# Reading a nanobody interface with a MarR family regulator

An aspartate projects from a helix of the target, a MarR family winged helix-turn-helix transcriptional regulator from Alphaproteobacteria, and meets an arginine and a lysine of a 122-residue nanobody. Elsewhere the site mixes leucines with arginines.

Target sequence: MNDPSSRDAETASLLRQAVGTLSRRLRQAGKSQGDPQEGPVSLAGLSVLARLHRGGARTPSALAIEEHMQPQSLTRVLAALEEKGFISRSADPADRRQVLVRLTEDGTALLREEARRRDEWLRSALATLSPTERDLLRLAAGLMLDLDARTG

Starting nanobody: QVQLAESGGGLVQAGGSLRLSCAASGRTLTTFRMGWFRQAPGKERDFVAGILVDSGITYYADSVKGRFTITRDNYKNTLYLQMDSLKPEDTAVYYCKGVYYDDEVGLVEHVWGQGTLVTVSS

Modelled complex:
């Protein structure tokens, strides 16, 4: 393996396979812990809640654009979130034609619990590694997050 | 939300130096890592330099090693890029990027600045 292009191809293959393996394992862990919950919030719902947490209240039209969702799909997601008490809606006093969607305290708590649950298996797996191995994974995760954001 | 603002760009002669700054404002989140990226005309955005905030570990693209130095002032919450021995190929828009951990909800957040132009004339 003397060609830098060949080494990059091998690295890409290893990364793809490692990510696939971990992703499957994390889904299995979440499924066995999350499946007892009746009607957990959809992935789209969690994404909307996270966006409201980061950026605050926003209109449904802004959310649809930001989440790359058709308006009808977003309407269904918001209705489910509101029914469960994770968001609230109010008229914007400055522009009464606008409805603002806000994250509730229950929505924030859901985000926290979902993150804890998804990471539980991984935390215990990390605990079996040496400190050096944990540091290597921390650095690698940071680099991988940069790869995803390269164009954005 | 967190907002990032770059400054310090401009026109400089080859062999010269510039220092870029990136100030963070808005929500206070745990800073996991910060970095600089650049985008030359007609090219994709490329990594330049990064720092893991907790450990202080820095890392650089091969093309800038030995010439560029990334530092961070924790008190001012400001990231710097010292660029020495500048070359025409360093001409680009330079972007600050932060990766933040929101421990309230266990989420990672990516934040980009708007960019600052660096032009290196030969």
């Amino acid at each position: 393996m003397n060609d830098p292009s060949s080494r990059d191809a091998e690295t890409a293959s290893l990364l793809r396979q490692a990510v696939g393996t971990l992703s499957r394992r994390l889904r299995q862990a979440g499924k066995s812990q999350g499946d007892p919950q009746e009607g957990p919030v959809s992935l789209a719902g969690l994404s909307v809640l996270a966006r409201l947490h980061r950026g605050g209240a926003r209109t449904p039209s802004a959310l649809a654009i930001e989440e790359h969702m058709q308006p009808q799909s977003l309407t269904r997601v918001l209705a489910a979130l509101e029914e469960k008490g994770f968001i609230s809606r109010s008229a914007d006093p400055a522009d009464r034609r606008q409805v603002l969607v806000r994250l509730t305290e229950d929505g924030t708590a859901l985000l926290r619990e979902e993150a804890r649950r998804r990471d539980e298996w991984l935390r215990s797996a990390l605990a079996t590694l040496s400190p050096t191995e944990r540091d290597l994974l921390r650095l690698a995760a940071g680099l991988m997050l940069d790869l995803d954001a390269r164009t954005g | 939300q967190v907002q990032l603002a770059e400054s310090g760009g401009g026109l400089v002669q080859a062999g010269g130096s510039l220092r870029l700054s990136c100030a963070a404002s808005g929500r206070t989140l745990t800073t996991f890592r910060m970095g600089w990226f650049r985008q030359a005309p007609g090219k994709e955005r490329d990594f330049v330099a990064g720092i893991l905030v907790d450990s202080g570990i820095t890392y650089y693209a091969d093309s800038v090693k030995g010439r560029f130095t990334i530092t961070r002032d924790n008190y001012k919450n400001t990231l710097y890029l010292q660029m020495d021995s500048l070359k025409p190929e360093d001409t680009a828009v330079y972007y600050c990027k932060g990766v933040y951990y929101d421990d309230e909800v266990g989420l990672v957040e990516h934040v980009w600045g708007q960019g600052t132009l660096v032009t290196v004339s030969s």

All structures and outcomes here come from comparing computer predictions, and none is measured. Numbering runs sequentially along each chain, without an antibody scheme. Residues belong to the binder unless marked as the target's.

## F32Y

F32, in CDR1, rests against target R138 and G142. Does F32Y undermine what the starting design does well?

Result: Yes, predicted binding is far worse, and the start remains the running best. The mutant cannot be placed reliably, so crowding by the added hydroxyl is only a guess.

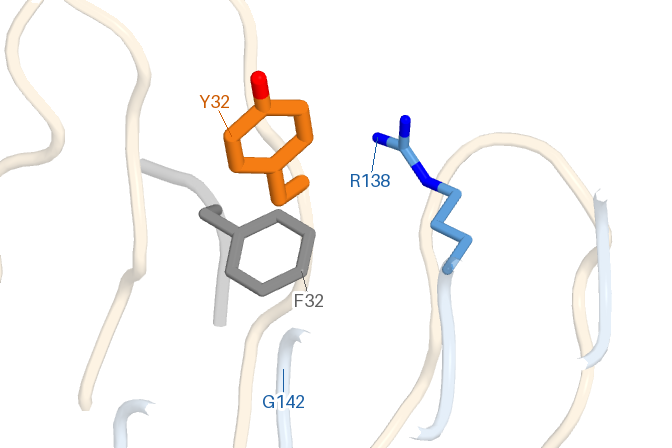
F32Y beside target R138 and G142, with the old side chain gray, the new one orange and target residues blue. Each close-up shows one of several predicted models, with close polar atoms joined by dashes; the text goes by what most predictions agree on, which may be fewer bonds.

## V99I

V99, in CDR3, only grazes target L145 and D146. What does V99I do to affinity?

Result: It raises predicted affinity and becomes the running best. I99 packs against both residues, its extra carbon probably filling spare room. V108 also reaches target L145, while E104 leaves target H53 and forms a salt bridge with target R112.

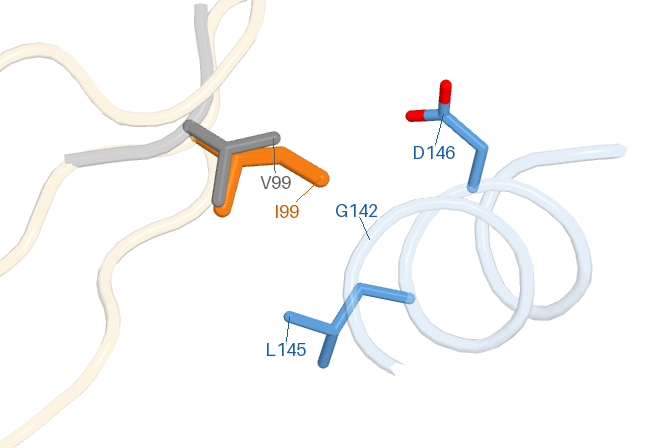
V99I beside target G142, L145 and D146.

## E104L

E104, in CDR3, holds target R112 through that salt bridge and a backbone hydrogen bond. Can E104L be regarded as beneficial?

Result: No, it is predicted to be highly detrimental. L104 lies against target H53 and both links to target R112 vanish, suggesting that the loop has lost an anchor.

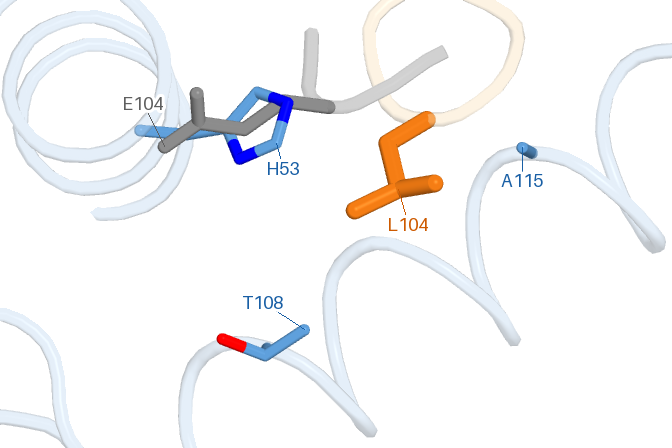
E104L near target H53, T108 and A115, with the old binder laid onto the new pose.

## E104Y

The same glutamate, with its links to target R112, now becomes tyrosine. True or false: does E104Y bind less tightly than the running best?

Result: False; predicted binding is roughly equal, and the swap is not kept. Y104 packs against target T108 and R112 and retains the backbone hydrogen bond. That bond, which leucine loses, may matter more than the charge.

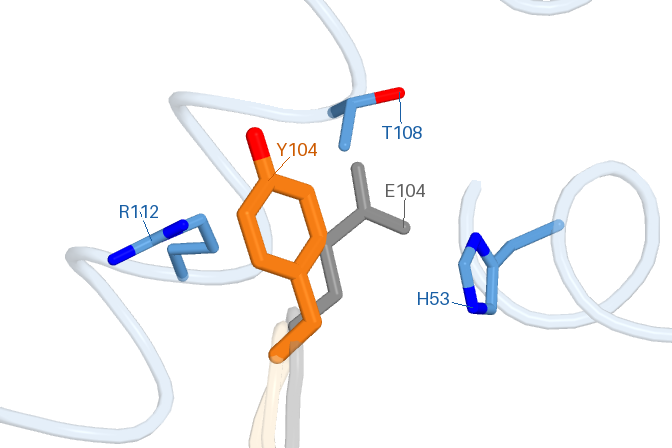
E104Y beside target H53, T108 and R112.

## D54Y

D54, in CDR2, forms a salt bridge with target R138. Does D54Y undermine the running best?

Result: Yes, the model has it binding far less well. Y54 merely brushes target D135 and R138. A hydrogen bond gained between R27 and target H53 apparently cannot replace the lost charge pair.

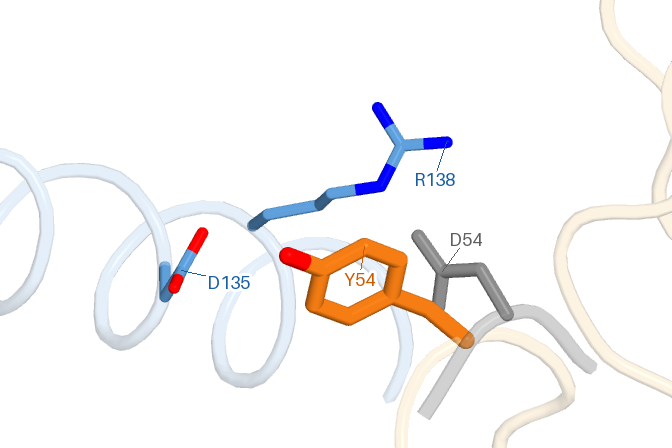
D54Y beside target D135 and R138.

## V105Q

V105, in CDR3, nestles against target H53 and L111. What happens to affinity with V105Q?

Result: Predicted affinity drops sharply, and no dependable bound arrangement emerges. A longer, polar side chain plausibly fits poorly where valine meets leucine.

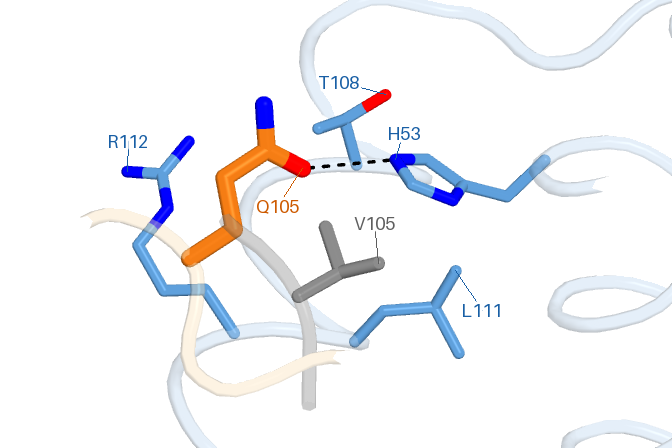
V105Q among target H53, T108, L111 and R112.

## R33L/K97N/G106L

R33 in CDR1 and K97 in CDR3 both form salt bridges with target D146, the aspartate we began with. R33 also hydrogen-bonds to the backbone of target G142, while G106 in CDR3 skims target A115. Is R33L/K97N/G106L beneficial?

Result: No, it is computed to be detrimental. L33 touches only target G142, N97 has no stable partner, and L106 meets target R112, A115 and R116. Losing the bridges to target D146 is a likely cost, though no swap is tested alone.

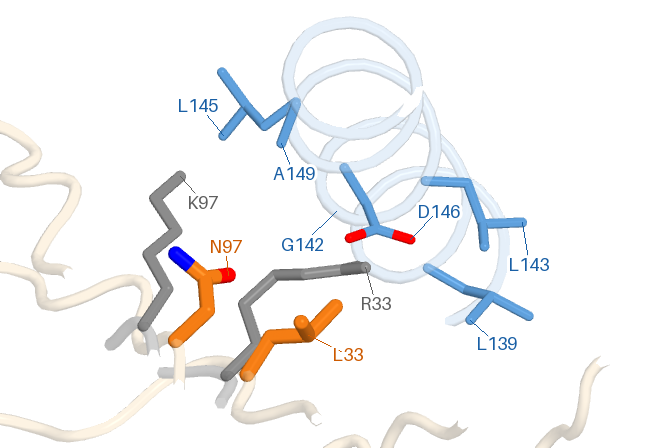
R33L and K97N near target G142, D146 and A149.

## I99A/G106Y/E109Y

Within CDR3, I99 packs against target L145 and D146, G106 skims target A115, and E109 leans on target R54. True or false: does I99A/G106Y/E109Y bind less tightly than the running best?

Result: True, it is predicted to bind less tightly. Y106 reaches target R112, A115 and R116, and Y109 meets target H53 and R54, but A99 loses its hold. The gap at 99 may outweigh the new packing, although the effects cannot be separated.

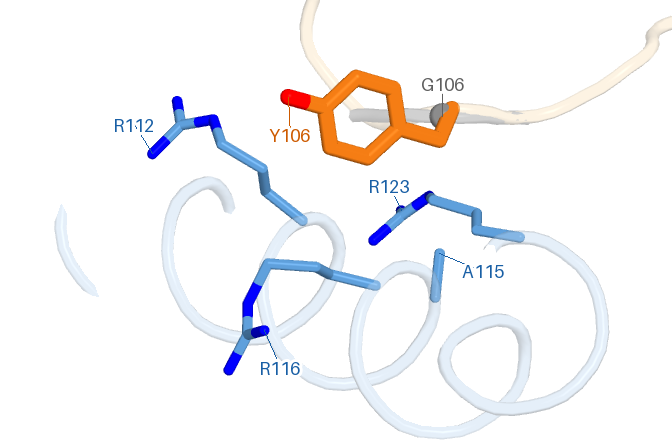
G106Y beside target R112, A115 and R116.

## H110Q

H110, in CDR3, sits against target L145. Does H110Q undermine what the running best does well?

Result: No, it improves predicted binding and becomes the running best. Q110 still meets target L145, K97 gains a hydrogen bond to that residue's backbone, and F37 packs against target D146. Flexible glutamine may let its neighbors settle, even though the E104 salt bridge and the V108 contact are lost.

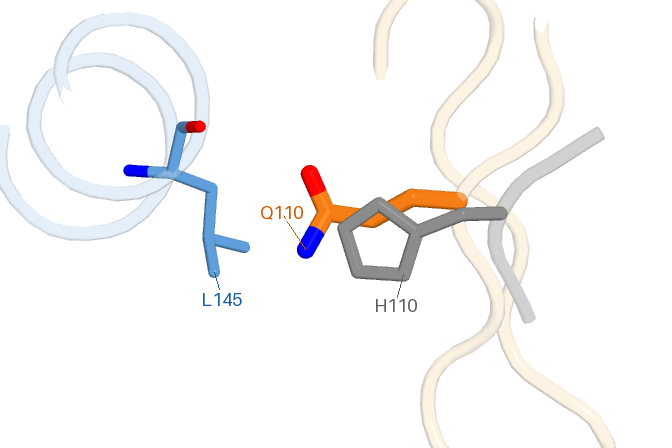
H110Q beside target L145.

## E109Y

E109 leans on target R54. What does E109Y alone do to affinity?

Result: It leaves predicted affinity about unchanged and is not carried forward. Y109 rests on the same arginine, so this contact seems not to need a negative charge.

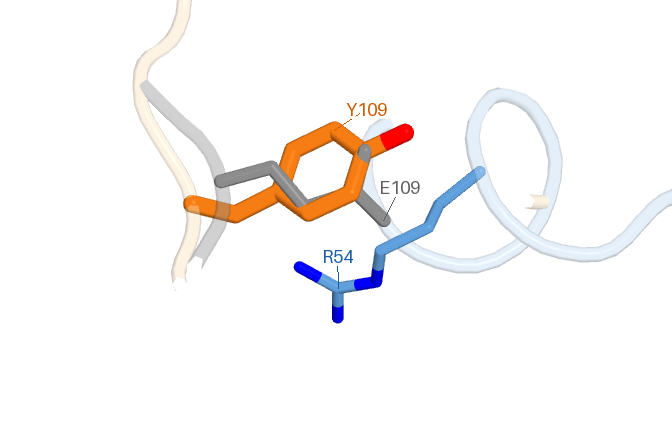
E109Y beside target R54.

## V105F

Return to V105, tucked against target H53 and L111. Can V105F be counted a benefit?

Result: No, modelled binding weakens. F105 keeps those partners and adds target T108 and R112. However, E104 loses its packing on target T108 and its backbone bond to target R112, despite regaining the salt bridge. The ring may be displacing its neighbor.

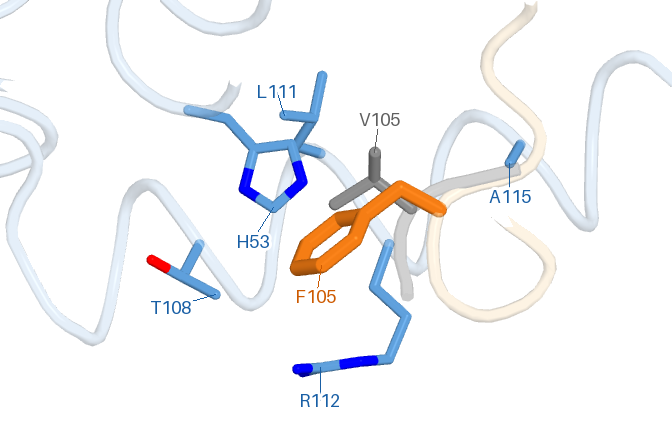
V105F among target H53, T108, L111 and R112.

## T31V/M34E/L52E

T31 and M34, in CDR1, make no lasting contact with the target, while L52 in CDR2 touches target L139. True or false: does T31V/M34E/L52E bind less tightly than the running best?

Result: False; it is predicted to bind more tightly, and all three swaps enter the running best. E52 keeps the contact with target L139 and adds a salt bridge to target R138, while V31 and E34 remain without steady target partners. The bridge is a plausible cause, but no mutant isolates it.

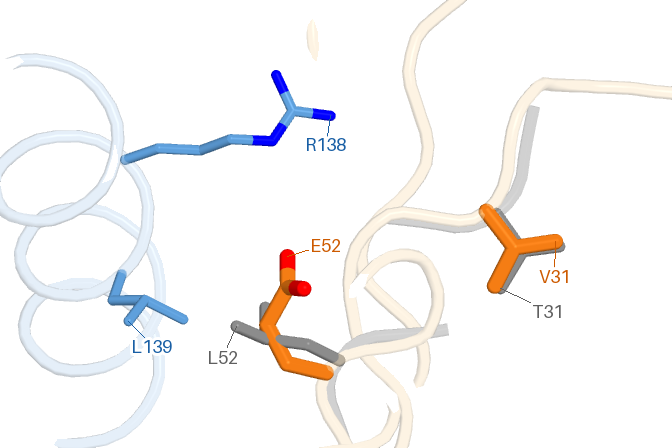
L52E and T31V with target R138 and L139.

## R27N/G106V/Q110V

R27 in CDR1 grazes target H53, G106 skims target A115, and Q110 packs against target L145. Does R27N/G106V/Q110V undermine the running best?

Result: Yes, severely, according to the prediction. V106 packs against target A115, but N27 and V110 have no stable target contact, and framework E44 and R45 lose packing on target G152 and T151, respectively. Valine may be too short at 110, though any of the swaps could contribute.

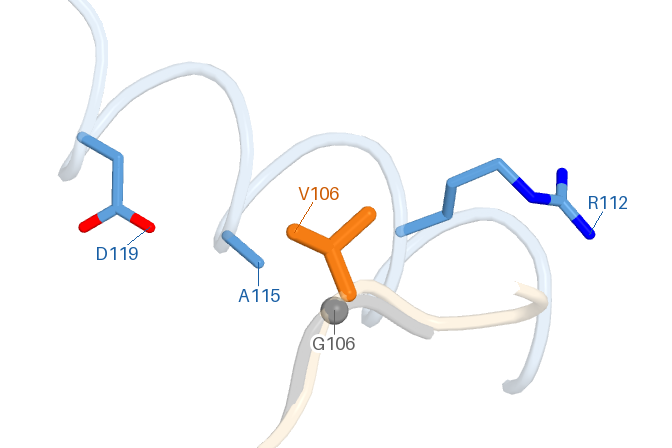
G106V near target R112, A115 and D119.

## F32E/E52Y/E104W

F32 rests on target R138, E52 engages target R138 and L139, and E104 contacts target T108 and R112. What does F32E/E52Y/E104W do to affinity?

Result: It greatly lowers predicted affinity. With no trustworthy placement of the mutant, contacts cannot explain the loss or assign blame.

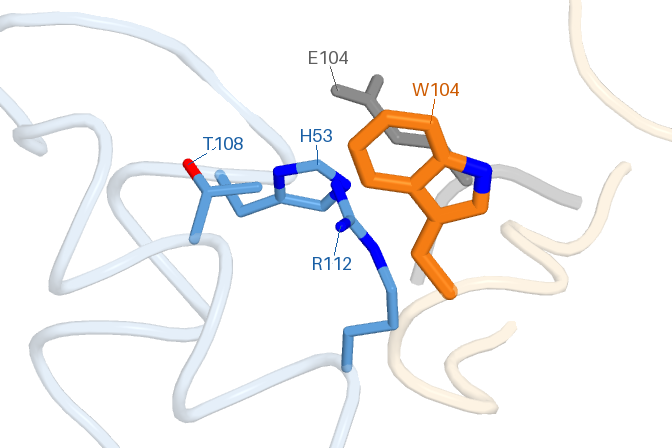
E104W near target H53, T108 and R112.

## F32Y/R33L/E109L

F32 meets target R138, R33 touches target G142 and pairs with target D146, and E109 leans on target R54. Is F32Y/R33L/E109L helpful for engaging the target?

Result: No, it is expected to be very harmful, and the modelled complex is uncertain. F32Y did similar damage alone in the starting design, so it may be sufficient here.

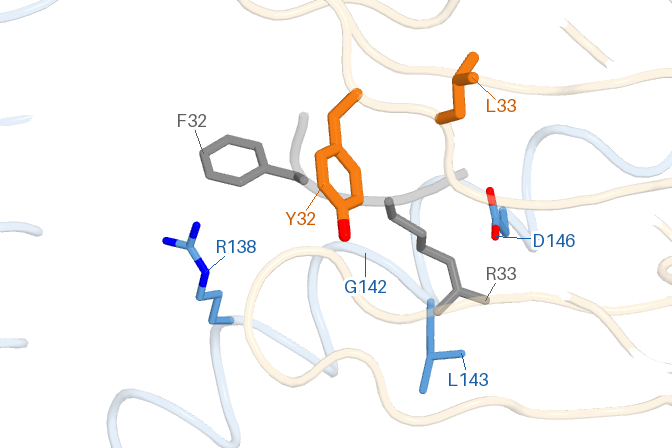
R33L and F32Y near target R138, G142 and D146, with the mutant laid onto the earlier design's pose.

## S55R

S55, in CDR2, just brushes target L139. True or false: does S55R bind less tightly than the running best?

Result: False; computed binding is about equal, and serine stays. R55 forms a salt bridge with target D135, but the cost of ordering and dehydrating a long, charged side chain may cancel the gain.

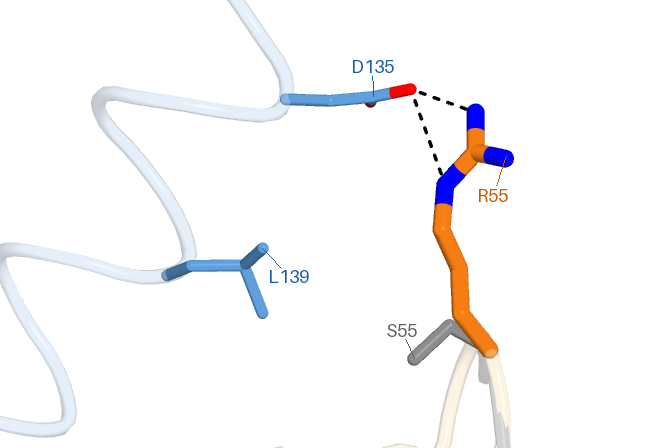
S55R beside target D135 and L139.

## What this target wants

The best design in the series carries T31V/M34E/L52E/V99I/H110Q. Its interface is confidently modelled, and its predicted binding is far better than the start's.

Final sequence: QVQLAESGGGLVQAGGSLRLSCAASGRTLTVFREGWFRQAPGKERDFVAGIEVDSGITYYADSVKGRFTITRDNYKNTLYLQMDSLKPEDTAVYYCKGIYYDDEVGLVEQVWGQGTLVTVSS

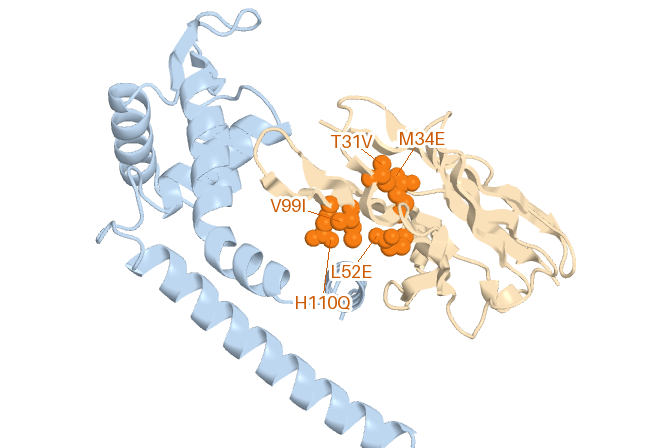
The final complex, with the target pale blue, the binder pale orange and side chains that differ from the start as orange spheres.

The predictions favor complementary charges along the target's last helix: R33 and K97 at target D146, and D54, probably helped by E52, at target R138. They also favor phenylalanine at 32 beside that arginine, and isoleucine at 99 and glutamine at 110 against target L145.

At target H53 and L111, they favor compact, nonpolar V105, with residue 104 keeping its backbone bond to target R112. Glutamate and tyrosine serve about equally at 104 and at 109.

They disfavor tyrosine at 32 or 54, leucine at 104, and glutamine or phenylalanine at 105. Combinations that remove the positive pair at 33 and 97, or shorten 99 or 110, also fare poorly, although each of these enlarges G106 too.